Designing a nanobody against a phage baseplate plug protein

The surface this nanobody covers is a stretch of β-strands rich in aromatic side chains, together with neighbouring loops and the ends of the chain. It belongs to a bacterial protein of the phage baseplate plug family. Every structure and outcome here is a computer model's estimate, with no laboratory measurement behind it.

Target: MTISTKLPLFSEDIYRYSVVLAGQVRYLRFYYNQRASSWHVDIENEGHQTVIKGLALVADYPMMQDYSITGWDGYLYLFPKSNAHLINLKDSKFTIAEHYELYHVYVPERDLE

Starting nanobody: QVQLVESGGGVVQAGGSLRLSCAASGSFFRILRMAWYRQAPGNVRRLVAAIEIFRGKINYEDSVRGRFTISRDNAENTVSLQMNSLKPEDTAIYYCNVEALTVGRSSATGSWGQGTQVTVSS

Co-folded model of the target and the binder:
Amino acid sequence: MTISTKLPLFSEDIYRYSVVLAGQVRYLRFYYNQRASSWHVDIENEGHQTVIKGLALVADYPMMQDYSITGWDGYLYLFPKSNAHLINLKDSKFTIAEHYELYHVYVPERDLE
Amino acid sequence: QVQLVESGGGVVQAGGSLRLSCAASGSFFRILRMAWYRQAPGNVRRLVAAIEIFRGKINYEDSVRGRFTISRDNAENTVSLQMNSLKPEDTAIYYCNVEALTVGRSSATGSWGQGTQVTVSS
């Protein structure tokens, strides 16, 4: 059974919140990188140690699924609300929440139910 | 939201083969997991095989490992179950299950097929 958690997106240039992902407290910090013309996220564990820094958000792709990171389970998925938004994530500085939904997705190792 | 159409069930001799198919359709969606479950009379519905779309992980029930093969056609949102070397104990109703993201939901949702009967005679 797949577990998905919707991660809120906002229009501020930088913002931060905590969330439980796969049973672990994570601190997420989102920011728009003007140089890269894209949104990025930093993720910390409960002890504020870095899980990943500067992950660029990419639509319709399982971010972090190929990573072998101790204590991290699952992937991030930026779900476009229509095919029209797959093309132009660079212009989404102020509109990302209108056109996308962000999810964390994992399958528990105890998928016994 | 997501509609499932199953096909391929039927009656077959022990040792025979069948191929089940399940096609998903609907409004804009992204499949996260596709699976086959089965339910024999008097029993609960149990997992037979599953495939996670992005991770590519495949799980099989122990009793079907080596005999059944789950596969997916990404372009058609179709999952198939090739069932070889069928035994009478494989007789059950087989159900397709799809977990998908759809617009406007707070999480992925599961959809179930109508079920297709597989009967393996001695």
């Amino acid at each position: 059974m797949t577990i998905s958690t919707k991660l809120p997106l906002f229009s501020e240039d930088i913002y931060r919140y905590s969330v439980v992902l796969a049973g672990q407290v994570r601190y997420l910090r989102f920011y728009y990188n003007q140089r890269a013309s894209s949104w990025h996220v930093d993720i910390e564990n409960e002890g504020h140690q870095t899980v990943i820094k500067g992950l660029a958000l990419v639509a319709d792709y399982p971010m972090m699924q190929d990573y072998s990171i101790t204590g991290w389970d699952g992937y991030l998925y930026l779900f476009p609300k229509s095919n029209a938004h797959l093309i132009n994530l660079k212009d989404s500085k102020f509109t990302i929440a209108e056109h996308y939904e962000l999810y964390h997705v994992y399958v528990p190792e105890r998928d016994l139910e | 939201q997501v509609q499932l159409v199953e096909s391929g069930g039927g009656v077959v001799q022990a040792g025979g083969s069948l191929r089940l198919s399940c096609a998903a359709s609907g409004s804009f969606f992204r499949i996260l997991r596709m699976a086959w479950y089965r339910q024999a009379p008097g029993n609960v519905r149990r997992l037979v095989a599953a495939i996670e779309i992005f991770r590519g992980k495949i799980n099989y029930e122990d009793s079907v490992r080596g005999r059944f093969t789950i596969s997916r056609d990404n372009a058609e949102n179709t999952v198939s179950l090739q069932m070889n070397s069928l035994k009478p104990e494989d007789t059950a109703i087989y159900y397709c299950n799809v977990e998908a993201l759809t617009v406007g939901r707070s999480s992925a949702t599961g959809s179930w097929g109508q079920g297709t009967q597989v009967t393996v005679s001695s």

Numbering runs sequentially along each chain, without an antibody scheme. Each step mutates the running best and is compared with it. Residues belong to the nanobody unless identified as the target's.

What does F54Y, in CDR2, do to the starting design?

Prediction: the mutation is tolerated but brings no gain, so it is set aside. F54 rests against target P62, Y75 and Y77. Tyrosine preserves this packing and adds a hydrogen bond to target Y77, while G104 loses its backbone bond to target E101. The ring seems to matter more than the hydroxyl.

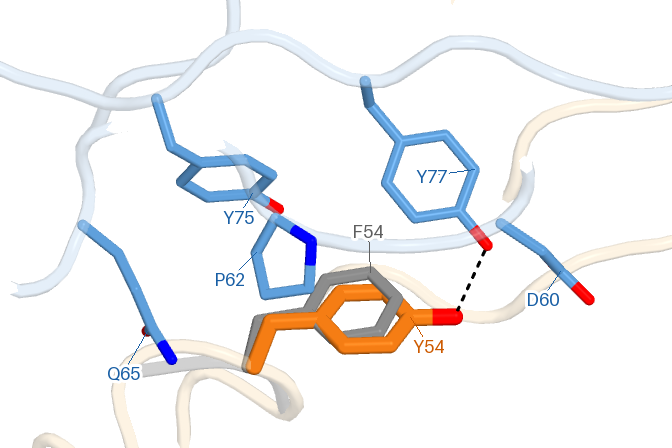
F54Y beside target P62, Y75 and Y77, with the old side chain gray, the new one orange and target residues blue. Here and below, any dashes link polar atoms that lie close in one sampled model; the description keeps to bonds found in a majority of the models.

What about F28Y and L32F together in CDR1?

Prediction: the modelled interaction is about as strong as before, and neither is kept. F28 lies along target F79 through N83; tyrosine retains only F79 and P80 but hydrogen-bonds to target D60. Position 32 still touches target V105 and exchanges target T2 for Y75 and Y77. Gains and losses may cancel.

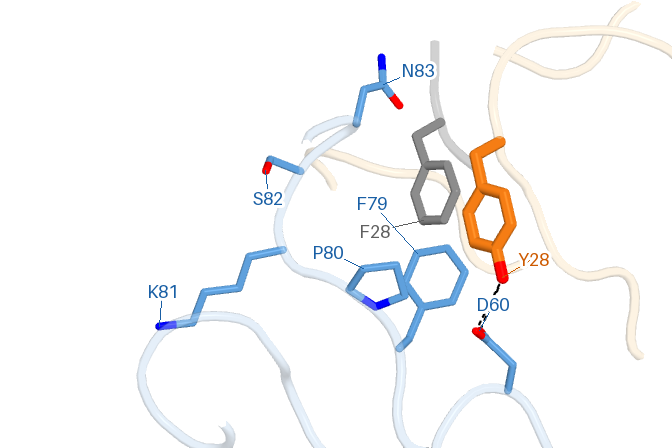
F28Y with target D60 and F79 through N83.

How does the design respond to R30I in CDR1 with L101P in CDR3?

Prediction: the effect is strongly negative, and the model cannot place the nanobody reliably. R30 forms a salt bridge with target D60 and lies against target Y77 and F79, while L101 nestles among target Y77, F79 and Y103. Isoleucine removes the charge and proline constrains the backbone; either could be responsible.

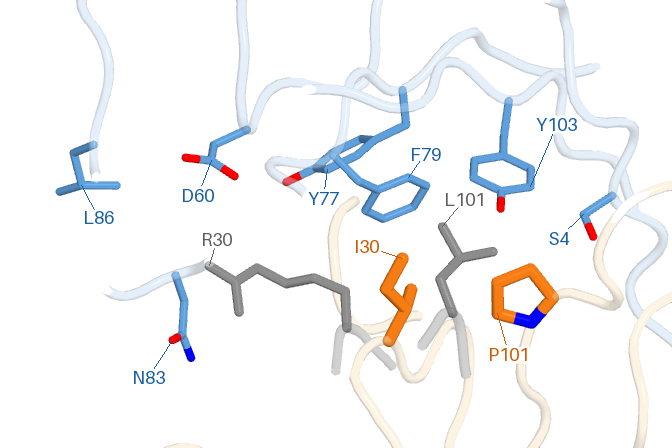
R30I and L101P with target D60, Y77, F79 and Y103.

What follows from F54D with the CDR3 mutation T102S?

Prediction: predicted affinity falls sharply, with no trustworthy pose. T102 only grazes target F79 and E101, whereas F54 sits on a proline and tyrosines, poor partners for a small charged aspartate. F54D is the likelier cause, though the pair does not isolate it.

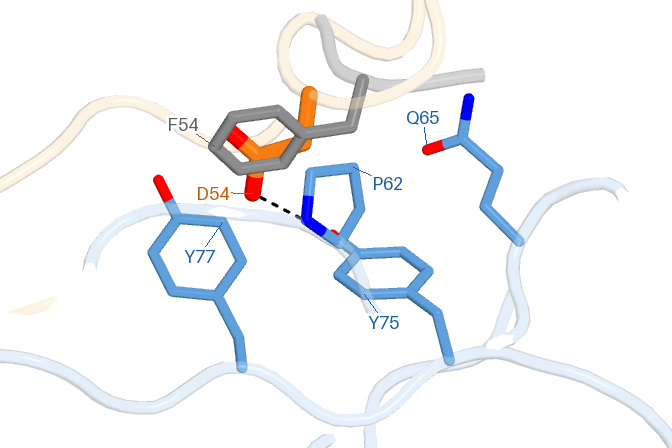
F54D with target P62, Y75 and Y77.

And if CDR3 takes L101K and R105H?

Prediction: the pair is predicted to be very damaging, leaving the binding geometry uncertain. R105 bonds to target Y103 through its backbone, which histidine could also do. Lysine at 101 would bring a charge among the target's aromatic rings, a more plausible source of trouble.

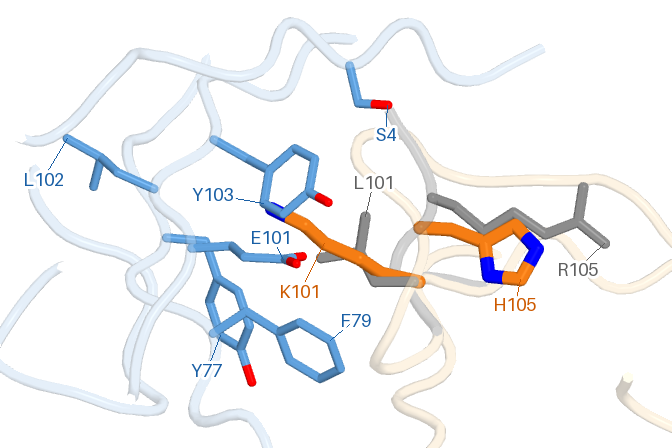
L101K and R105H, laid onto the earlier design's pose, with target Y77, F79 and Y103.

What happens when R30S accompanies F54Y?

Prediction: the modelled interaction gets much weaker, and no convincing pose emerges. F54Y was tolerated alone, which points to R30S. Serine lacks both the charge to pair with target D60 and the length to cover target Y77 and F79. The starting design remains the running best.

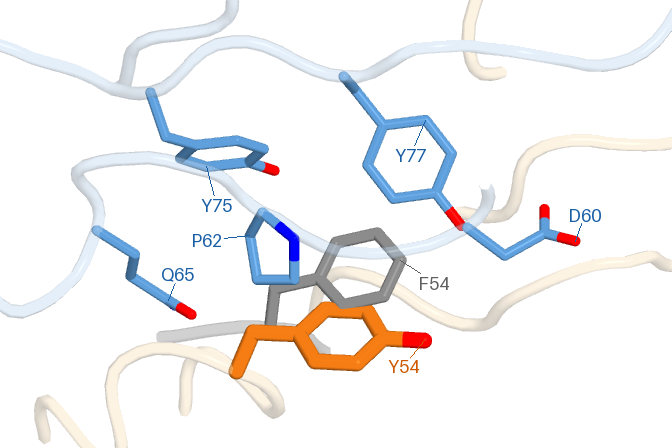
F54Y with target D60, P62, Y75 and Y77.

How does V103P fare in CDR3?

Prediction: predicted affinity rises, and this becomes the running best. Proline touches target F79 and K81 just as valine does, and the backbone of R105 gains a hydrogen bond to target K6. Proline may hold the loop in a shape that suits the target's strands.

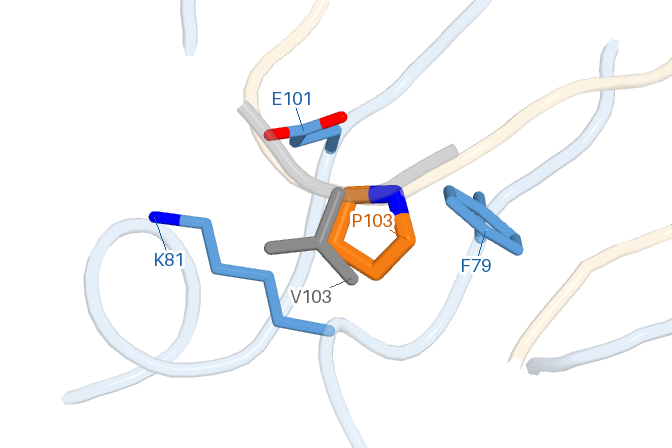
V103P with target F79, K81 and E101.

What comes of R55I in CDR2 with S106D in CDR3?

Prediction: the effect is positive, and both are carried forward. Arginine at 55 touches target Q65 and Y75; isoleucine offers a nonpolar surface to target Y75 and V107. Position 106 goes from brushing target K6 and Y103 to sharing a backbone hydrogen bond with that lysine. Elsewhere, R33 reaches target M1, E52 bonds to target T2, and S107 meets target S4. The credit cannot be divided between the mutations.

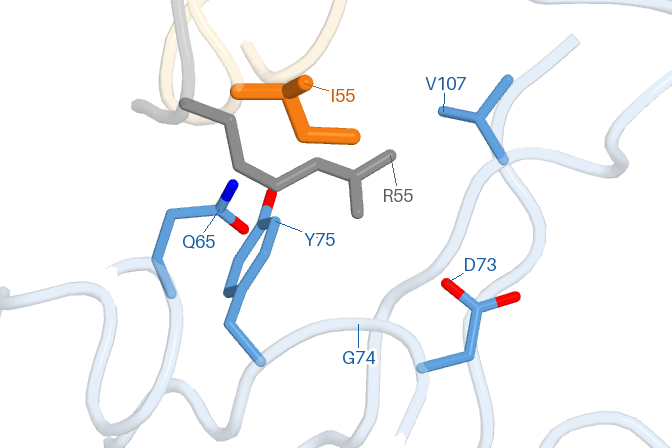
R55I with target Q65, Y75 and V107.

Does R105K change anything in CDR3?

Prediction: predicted affinity holds steady, and the running best stands. Both residues bond to target Y103 through the backbone, so exchanging one long positive side chain for another leaves that link intact.

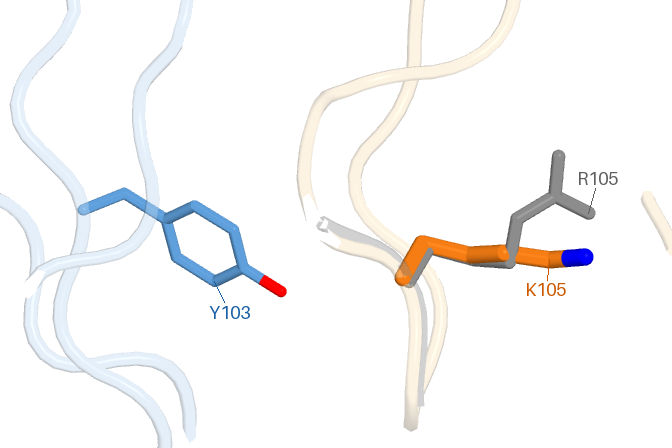
R105K with target Y103.

What is the effect of R33Y in CDR1?

Prediction: it is neutral, and arginine stays. R33 touches target M1; tyrosine bonds to that residue's backbone and also reaches target T2 and V107. However, L32 and E52 lose hold of target T2, and D106 loses its bond to target K6, perhaps offsetting the gain.

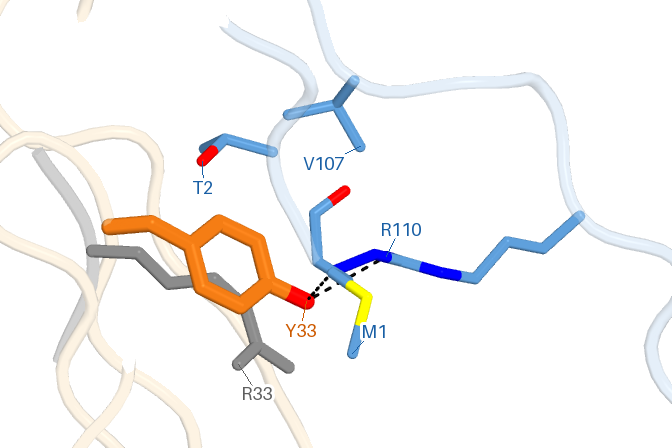
R33Y with target M1, T2 and V107.

How about F29Y, also in CDR1?

Prediction: predicted affinity drops steeply, and the mutation is discarded. F29 only skims target F79. Tyrosine presses against it, but the nanobody shifts and F28 comes away from target F79, P80 and K81. Accommodating the hydroxyl may displace the loop, so one closer contact comes at its neighbour's expense.

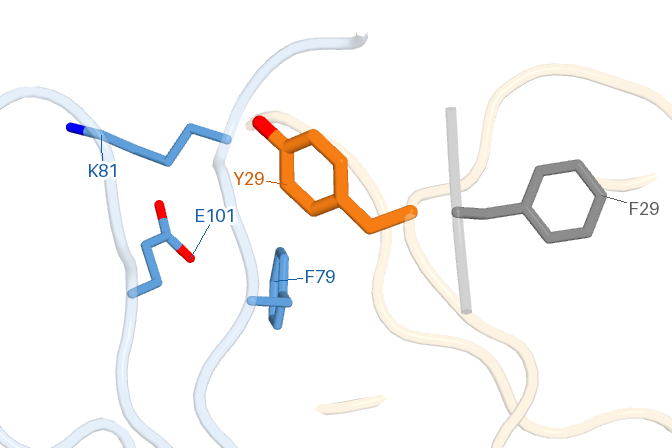
F29Y with target F79, K81 and E101.

What does F28G do?

Prediction: the modelled interaction becomes far weaker, so F28 stays. The ring spans target F79 through N83, whereas glycine hardly reaches F79. R30 gains a hydrogen bond to target Y77, but S107 leaves target S4. Lost coverage, and perhaps a floppier CDR1, would account for the decline.

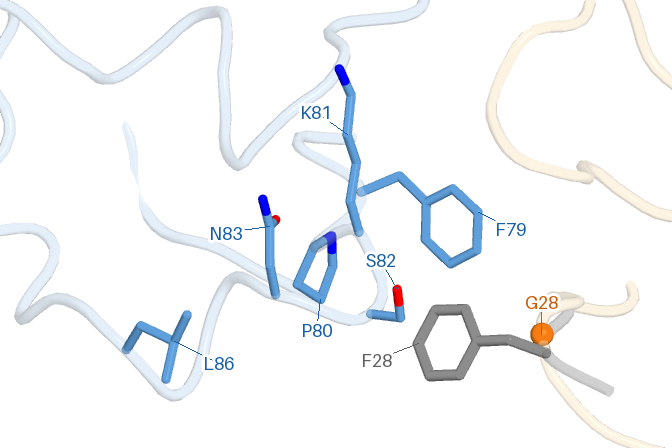
F28G with target F79 through N83.

What about F28N with N59Y in CDR2?

Prediction: the pair is tolerated, without earning a place in the running best. Asparagine at 28 still touches target F79, S82 and N83, and its amide suits the backbone of target P80 and K81, to which it hydrogen-bonds. Position 59 keeps target L112 but loses E113. Polar bonds at 28 apparently can replace ring packing.

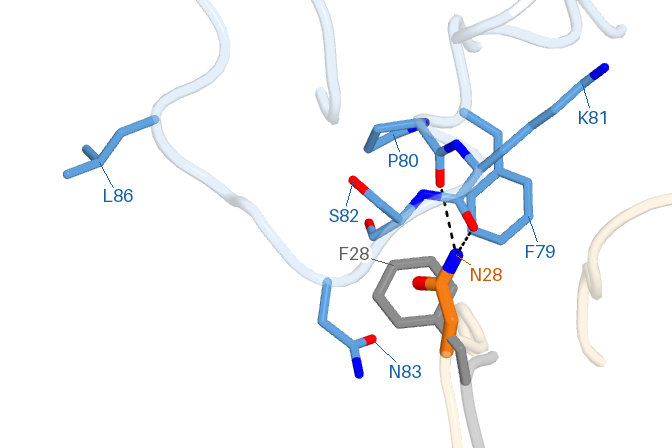
F28N with target F79 through N83.

Where do I53V in CDR2 and R105V in CDR3 lead?

Prediction: the modelled interaction gets stronger, and both join the running best. Position 53 has no lasting target contact before or after, and position 105 keeps its backbone bond to target Y103, so the contacts do not explain the gain. Valine's preference for an extended backbone might help, but neither mutation is isolated.

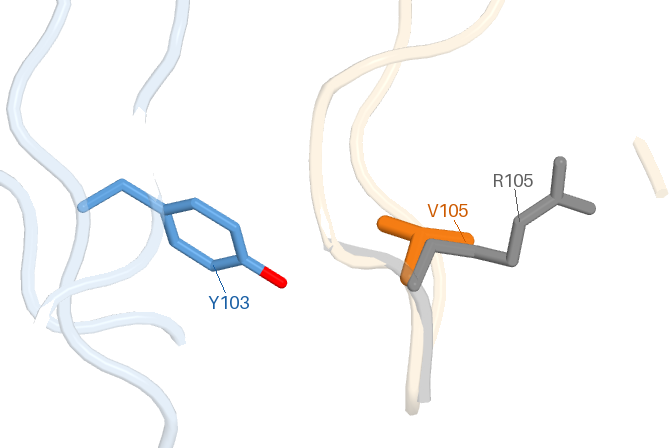
R105V with target Y103.

What does F28N do alone on this running best?

Prediction: the effect is neutral, and it is not adopted. Packing along target F79 through S82 gives way to hydrogen bonds with the backbone of target P80 and K81 and contact with target N83, while P103 loses target K81. The two ways of holding this loop look roughly equivalent.

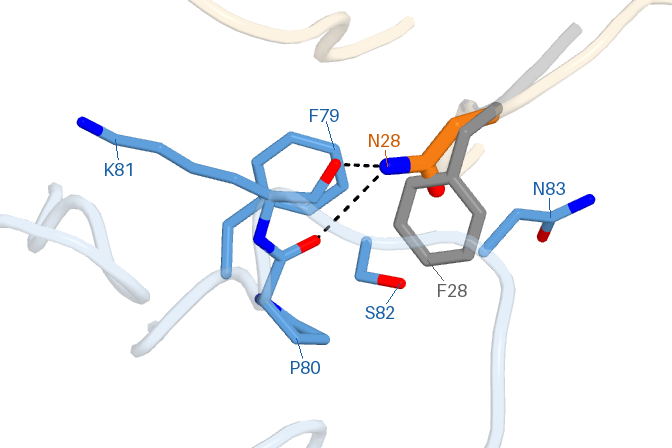
F28N beside target P80, K81 and N83.

How do G104L and S107L fare in CDR3?

Prediction: they are predicted to be highly damaging and are dropped. Position 104 loses its backbone bond to target E101, and position 107 goes from resting on target S4 to grazing it and target Y103. D106 trades its backbone bond with target K6 for one with target Y103, and approaches the like-charged target E101. Losing the bond at 104 was tolerated earlier, so wider distortion by the bulky leucines is the likelier explanation.

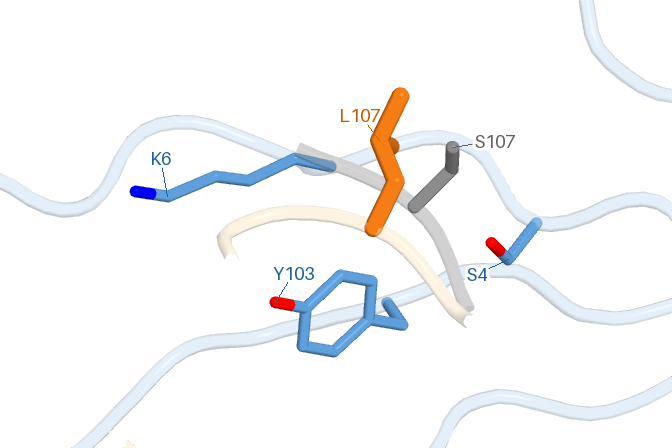
S107L with target S4, K6 and Y103.

What if F28N is paired with V105K?

Prediction: predicted affinity barely moves, and neither is kept. N28 again bonds to the backbone of target P80 and K81, also touching target F79 and N83. Lysine preserves the backbone bond from 105 to target Y103. Since a positive charge is acceptable here, charge removal alone seems unlikely to explain the gain from I53V and R105V.

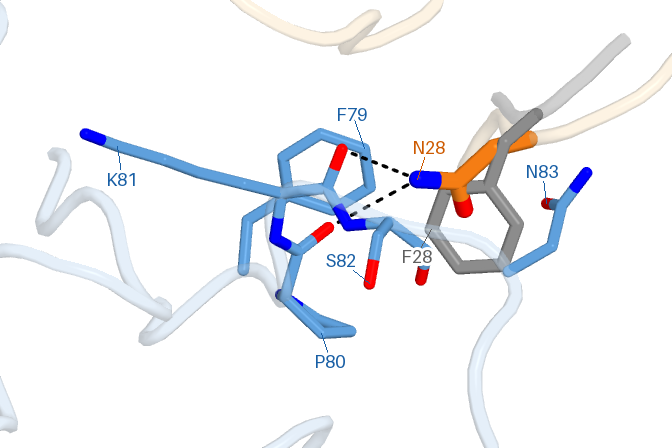
F28N with target F79, P80, K81 and N83.

What does the charge reversal D106R do in CDR3?

Prediction: the modelled interaction is essentially unchanged, and aspartate stays. Either residue makes the same backbone-to-backbone bond with target K6, suggesting that attraction between aspartate and lysine contributes little.

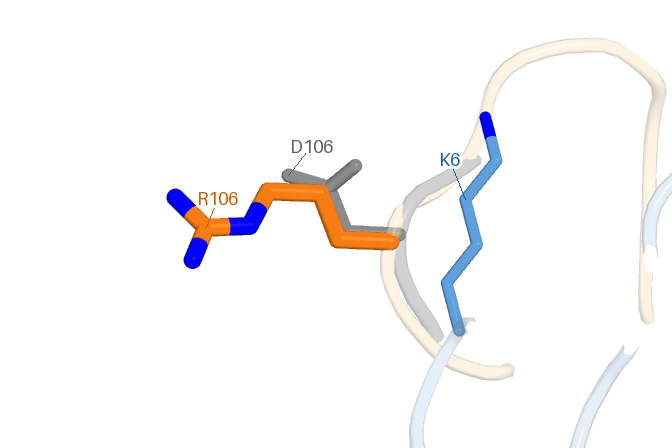
D106R with target K6.

The overall best carries I53V, R55I, V103P, R105V and S106D. Its interface is modelled with confidence, and its predicted binding is far stronger than that of the starting design.

Final nanobody: QVQLVESGGGVVQAGGSLRLSCAASGSFFRILRMAWYRQAPGNVRRLVAAIEVFIGKINYEDSVRGRFTISRDNAENTVSLQMNSLKPEDTAIYYCNVEALTPGVDSATGSWGQGTQVTVSS

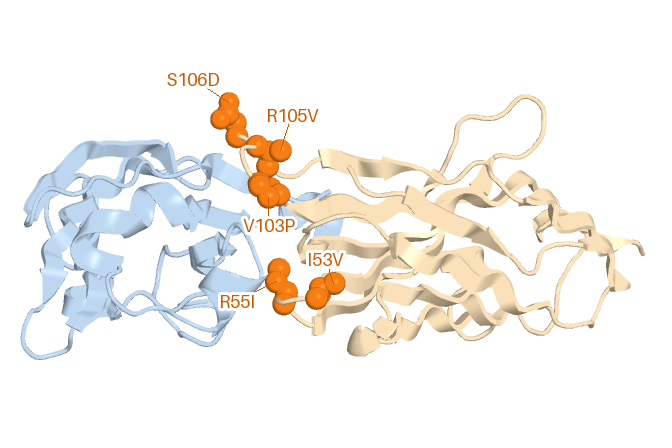
The final complex, with the target pale blue, the nanobody pale orange and side chains that differ from the start as orange spheres.

What does this target want from a binder? The predictions favor covering its aromatic patch of Y75, Y77, F79 and Y103, with a ring at binder position 54, leucine at 101, and arginine at 30 to pair with target D60. The evidence at 54 and 101 rests partly or wholly on paired mutations. Position 28 needs a side chain that holds the target loop around P80, through ring packing or hydrogen bonds. E99 and E52 supply polar bonds to target T2.

In CDR3, the predictions favor proline at 103 and a backbone able to bond with target Y103, K6 and S4, while charge at 105 and 106 matters little. Isoleucine at 55 and the valines at 53 and 105 are favored as members of their pairs. The predictions argue against glycine at 28, tyrosine at 29 and losing the arginine at 30. With less certainty about individual blame, they also argue against aspartate at 54, lysine or proline at 101, and bulky side chains at 104 and 107 together.